Designing a minibinder for a Sphingomonas DUF6894 protein

A tyrosine sits on a helix of our target, a DUF6894 family protein from Sphingomonas, between a hydrophobic patch and a scattering of charges. Beside it runs a loop rich in aspartate and glutamate. Nobody measured binding here: every structure and outcome comes from a prediction model.

The target sequence: MPRYFFLVHDGSPDRDEEGTELDDLAAAKCHAVKYAGDLICDGTTDFWGKVDWRMSASDEKGLTLFDLHIMGTEAPATLR

The starting minibinder, 82 residues long: SREKVREFLAEAARALRPFYSEFELRLVALRFRYFFRRFLRKYGEELSEWEIMEMALRAILPKNPAALRAAIEVLREFRRRN

Predicted structure:
């Protein structure tokens, strides 16, 4: 079963050294979306202050398979 | 340690099966490791790894008190053995 590694690009030196076994690339994309949503909700104080929230997924060989970009845009009165 | 966290998550996953699907448990593990590493970096000189592991559980399971209690119980039993 393929193993996928998810890297959140948030300025932390963190790496996903364990990875997650998932059935295929479609499963990995679904997992990434749900994982990103959970992290954004868990740490919401930083998300709305950023231009770009980014997570990348790679395989066991270190090949980047996809990037996920998420942006929340606030109304002009709240933007800084 | 990495090996300690891996062993704990395996035991916790077994205890959390009544609350979560296999898919959901993989997300729980990802979120736990995410917060554990960040809390360790921030509090590692002030708190034990055990306290940091509990802090990570409380960050990811606050909306499911029964699951949180089950995971905390596993952590406490795991701590007693190590």
């Amino acid at each position: 079963m393929p193993r996928y590694f998810f890297l959140v690009h948030d300025g932390s030196p963190d790496r996903d050294e364990e990875g997650t076994e998932l059935d295929d690339l479609a499963a990995a994309k679904c997992h990434a979306v749900k994982y990103a949503g959970d992290l954004i909700c868990d740490g919401t104080t930083d998300f709305w202050g950023k231009v770009d929230w980014r997570m990348s997924a790679s395989d066991e060989k270190g090949l980047t398979l996809f990037d996920l970009h998420i942006m929340g845009t606030e109304a002009p009165a709240t933007l800084r | 340690s990495r090996e300690k966290v891996r062993e704990f998550l395996a035991e916790a996953a077994r205890a959390l099966r009544p609350f979560y699907s296999e898919f959901e448990l993989r997300l729980v593990a990802l979120r736990f490791r995410y917060f554990f590493r960040r809390f360790l970096r921030k509090y590692g000189e002030e708190l034990s790894e055990w306290e940091i592991m509990e802090m990570a559980l409380r960050a990811i399971l606050p909306k499911n008190p029964a699951a949180l209690r089950a995971a905390i119980e596993v952590l406490r039993e795991f701590r007693r053995r190590n």

The binder lays its second helix across the site, with Leu27, Leu30 and Arg31 against that tyrosine, the target's Tyr35. All changes are in the binder, and we compare each variant with the parent sequence, the best design so far.

We begin with F35H, which is predicted to bind better. The binder's Phe35 rested against target Leu39 and Asp42. Histidine gives up Leu39, touches Thr44 and hydrogen-bonds to Asp42, so a polar ring probably suits this acidic neighbor. Although binder Arg38 loses its salt bridge to target Asp10, we carry His35 forward.

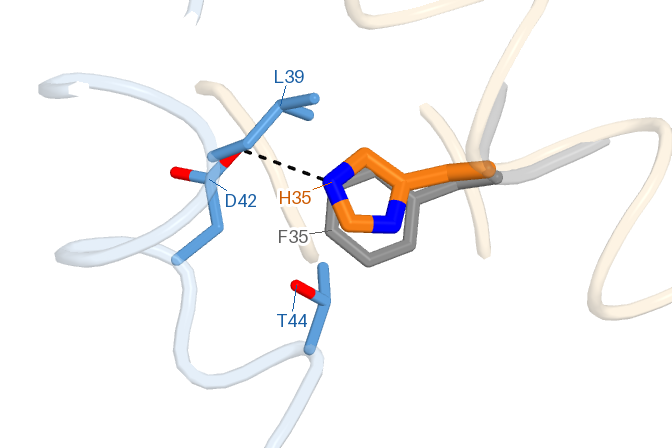
F35H beside target Leu39, Asp42 and Thr44, with the old side chain gray, the new one orange and the target's residues blue. Throughout, dashed lines are the polar contacts of just the one model drawn; the discussion ignores those that don't recur across predictions.

L30Q and A59T together raise the predicted affinity. Binder Leu30 lay against target Phe6 and Tyr35; glutamine keeps Tyr35 and hydrogen-bonds to Asp16, Thr20 and His31. Position 59, on the third helix, only grazes target Asp42 before and after. This variant cannot tell us which change matters, and both enter the parent sequence.

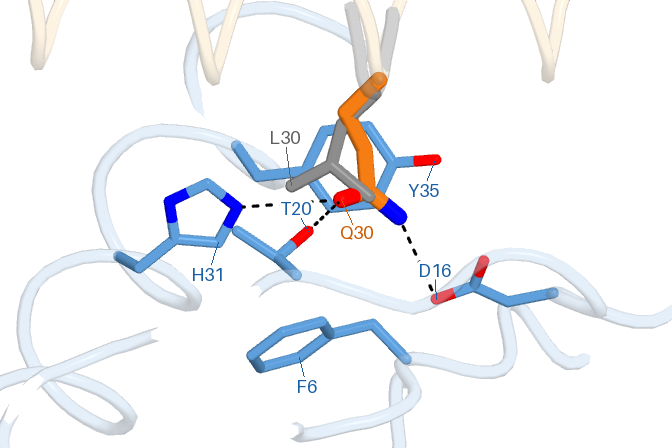
L30Q among target Phe6, Asp16, Thr20, His31 and Tyr35.

R26Y is disfavored by the calculation. Binder Arg26 lay along target Thr20 and hydrogen-bonded to the backbone of Glu21, whereas tyrosine finds no lasting contact. A long, flexible donor seems to reach this loop more easily than a rigid ring.

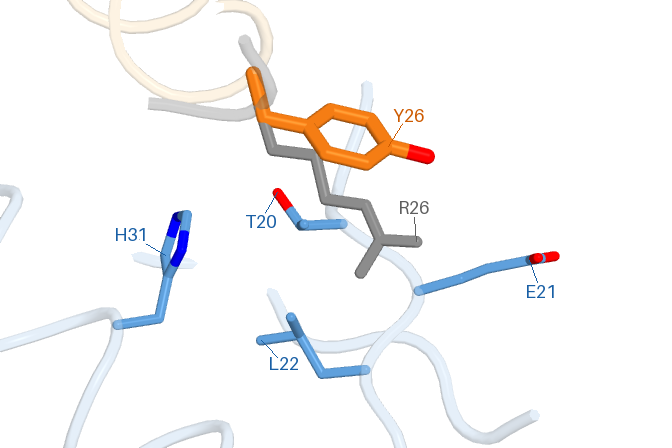
R26Y near target Thr20, Glu21, Leu22 and His31.

With R38K, computed binding holds level. Binder position 38 trades contact with target Thr44 for salt bridges to Asp10 and Asp14 and a hydrogen bond to Ser12. Extra polar contacts need not pay, perhaps because water already satisfies these groups. Arginine stays.

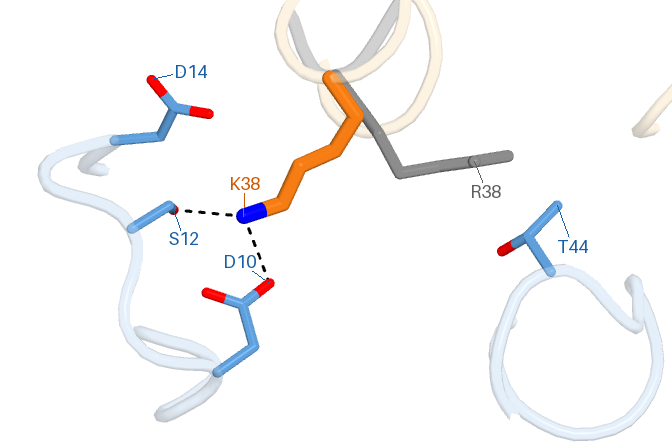
R38K with target Asp10, Ser12, Asp14 and Thr44.

R6Q leaves predicted affinity about the same. On the binder's first helix, either side chain just brushes target Glu18. Binder Arg33 and Arg37 now pair with that glutamate, which may make the charge at position 6 dispensable.

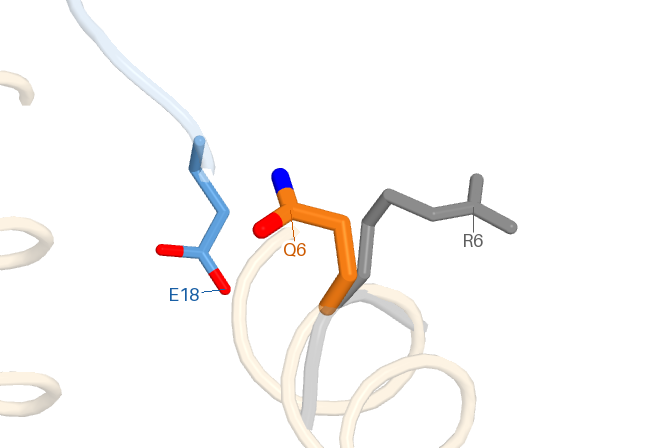
R6Q beside target Glu18.

L27F is neither favored nor disfavored. Like the binder's leucine, phenylalanine sits against target His31, Lys34 and Tyr35. This surface apparently accepts either hydrophobic side chain, and we keep leucine.

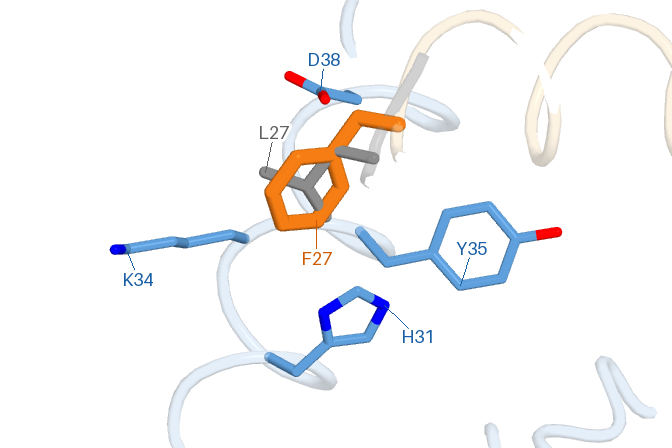
L27F facing target His31, Lys34, Tyr35 and Asp38.

Y34W is predicted to bind worse. Binder Tyr34 covers target Val8, Leu39 and Thr44 and hydrogen-bonds to Asp10. Tryptophan retains only Val8 and Leu39, and the binder's His35 and Arg38 lose packing too. The likely lesson is that tyrosine fits the patch while offering a hydroxyl to the acid at its edge.

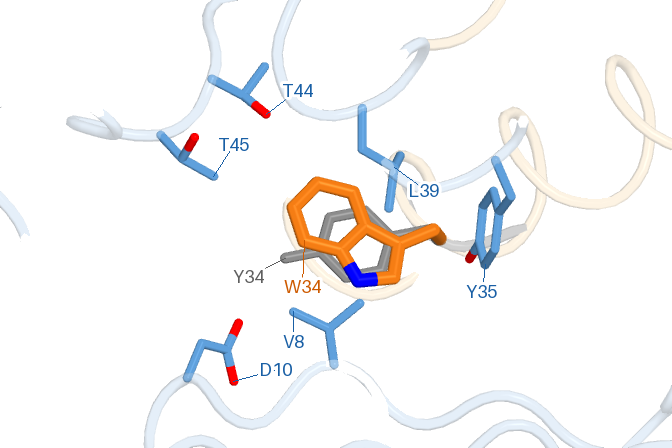
Y34W among target Val8, Asp10, Tyr35, Leu39, Thr44 and Thr45.

When R6F and R38F come together, computed binding goes down. Binder Phe6 loses arginine's faint contact with target Glu18, while Phe38 still touches Thr44. Removing positive charge near an acidic surface could be the cost, but we cannot assign it to either change.

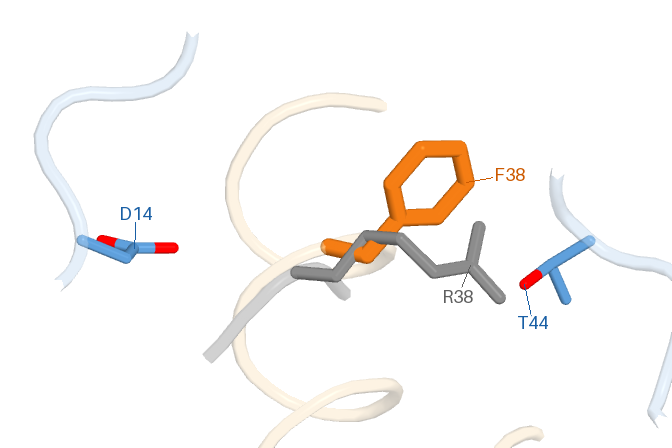
R38F near target Asp14 and Thr44.

L40A makes no real difference to the prediction. Position 40 is on the binder's second helix, but neither leucine nor alanine engages the target, so there is little interface to lose.

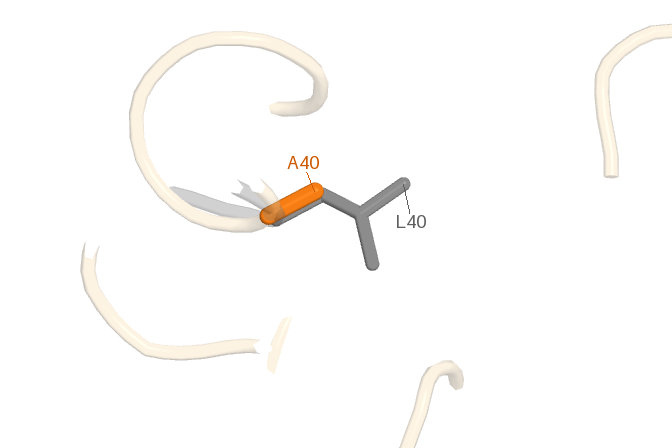
L40A, with no target residue close enough to draw.

Q30L, a reversal, is predicted to bind about as well as the parent sequence. The binder gives up glutamine's hydrogen bonds and regains target Phe6, while its Phe23 returns to target His31 and Lys34. So glutamine has no clear claim to the earlier gain. Thr59, still present, may have contributed, though its contacts do not show how. We keep Gln30.

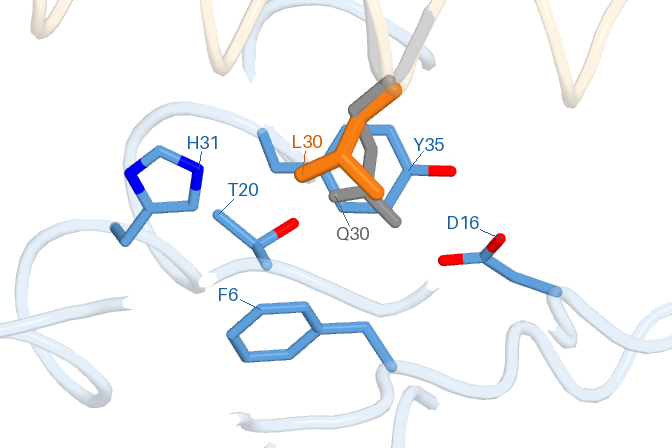
Q30L among target Phe6, Asp16, Thr20, His31 and Tyr35.

For R2K, predicted affinity is essentially unchanged. Binder Arg2 lay against target Glu17 and formed salt bridges with it and Glu18. Lysine keeps just the bridge to Glu17, which appears to be enough.

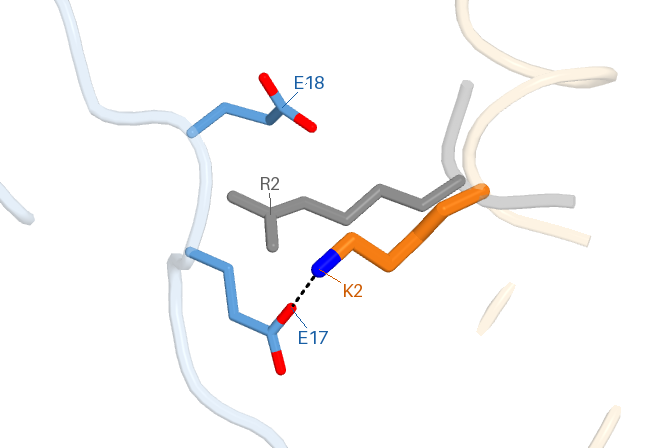
R2K beside target Glu17 and Glu18.

R41I also comes out even in the calculation. Isoleucine preserves the binder's contact with target Pro13 but drops the salt bridge to Asp14. Binder Arg37 picks up that aspartate, possibly covering the loss.

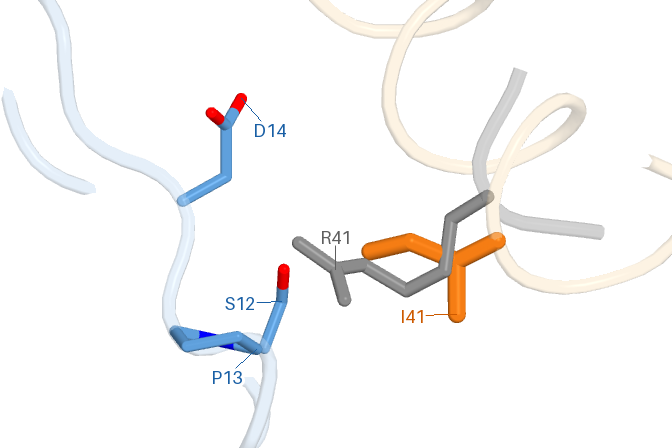
R41I near target Ser12, Pro13 and Asp14.

R6A leaves computed binding where it was. Alanine cannot reach target Glu18, and binder Arg33 and Arg37 step in, as they did with glutamine. Position 6 seems to contribute little by itself.

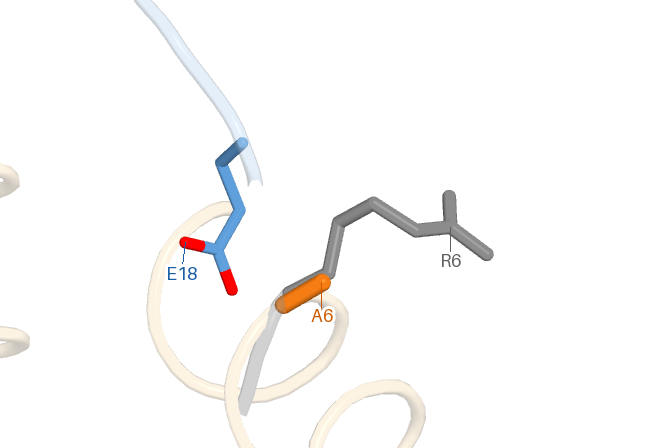
R6A near target Glu18.

F23E is more likely to bind, by the model. In the parent sequence, binder Phe23 has no stable partner. Glutamate forms a salt bridge with target Lys34, and binder Arg33 recovers its bridge to target Asp16. We have plausibly turned an idle hydrophobic group into a match for a local positive charge. Glu23 joins the parent sequence.

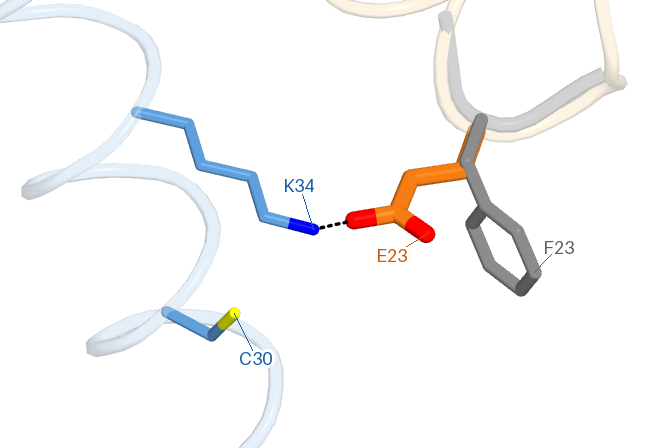
F23E beside target Cys30 and Lys34.

R69E has no appreciable effect on predicted affinity. This position, on the binder's fourth helix, makes no sustained target contact with either charge, and it remains arginine.

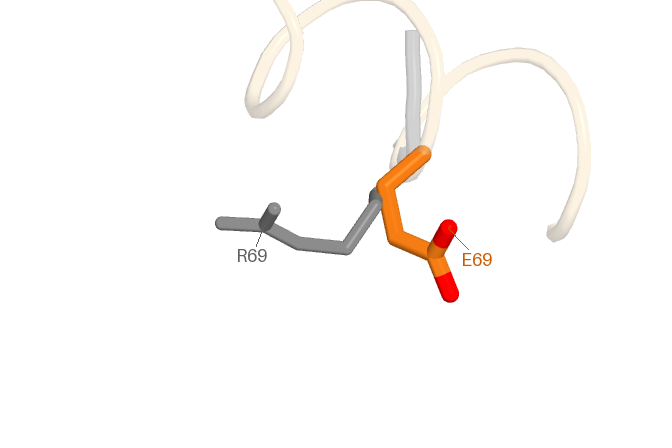
R69E, with no target residue within drawing range.

L27S with H35V is predicted to bind far worse. Binder Ser27 hydrogen-bonds to target Asp38 but abandons His31, Lys34 and Tyr35. Binder Val35 keeps only Thr44, losing Leu39 and Asp42, and Gln30 loses its bonds to target Asp16 and Thr20. Smaller side chains probably leave both ends of the target helix poorly covered, though we cannot divide the cost between them.

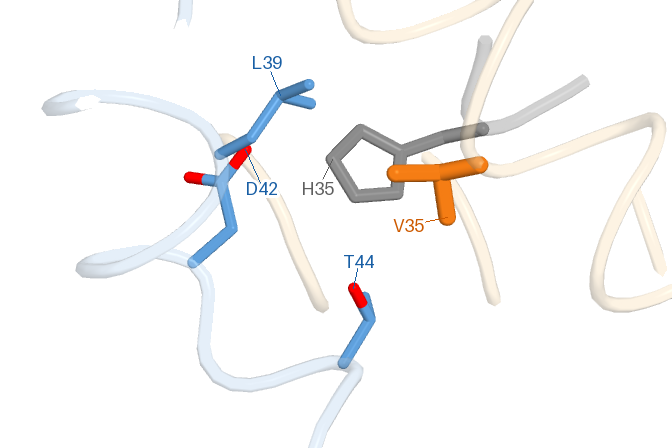
H35V beside target Leu39, Asp42 and Thr44.

R37K with R41M leaves the design about as likely to bind, by the model. Binder Lys37 settles against target Asp14, which arginine hardly touched. Met41 exchanges Ser12 and the Asp14 salt bridge for contact with Pro13. Binder Arg38 now pairs with target Asp10 and Asp14, again suggesting that neighboring arginines can stand in for one another. Neither change is kept.

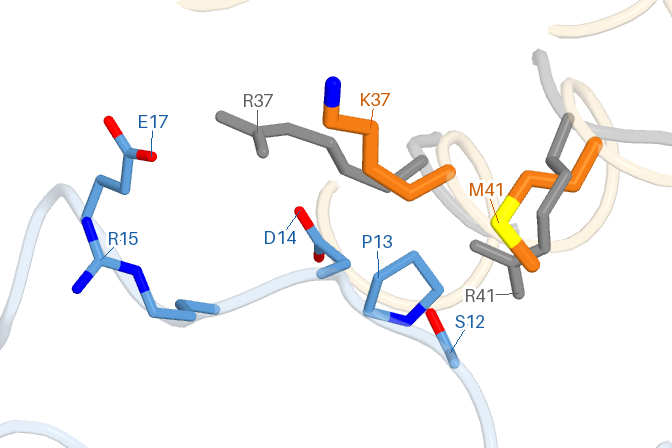
R41M and R37K along target Ser12, Pro13, Asp14, Arg15 and Glu17.

The best design therefore carries F23E, L30Q, H35 in place of Phe35, and A59T. It is predicted to bind far better than the start, and the model is confident of its interface.

Its sequence: SREKVREFLAEAARALRPFYSEEELRLVAQRFRYHFRRFLRKYGEELSEWEIMEMALRTILPKNPAALRAAIEVLREFRRRN

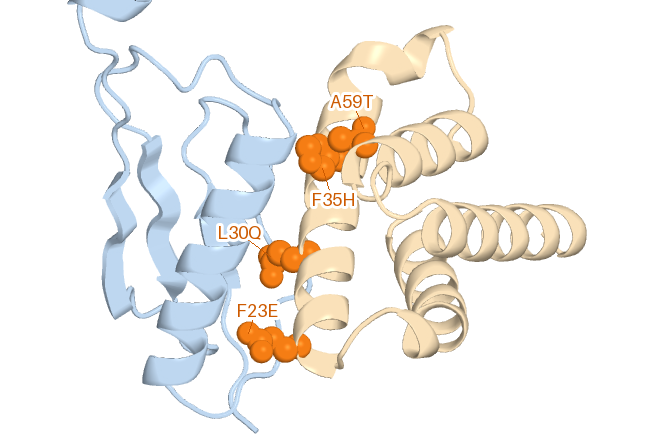
The final complex, with the target pale blue, the binder pale orange and the side chains that differ from the start as orange spheres.

So what does this target want? The predictions favor one binder helix that covers the target's helix and the adjoining hydrophobic patch. Position 27 takes leucine or phenylalanine against target His31, Lys34 and Tyr35, and position 30 takes glutamine or leucine. Tyrosine at 34 spans target Val8 and Leu39 and reaches Asp10. Histidine at 35 meets target Asp42, glutamate at 23 meets Lys34, and arginine at 26 holds the Glu21 backbone. Binder Arg31 and Arg33 also pair with target acids, though neither was varied.

Toward the acidic loop, the predictions favor keeping some positive charge, while tolerating lysine at 2 or 38 and the loss of arginine at 6 or 41. They argue against tyrosine at 26, tryptophan at 34, phenylalanines at both 6 and 38, and above all shrinking 27 and 35 together.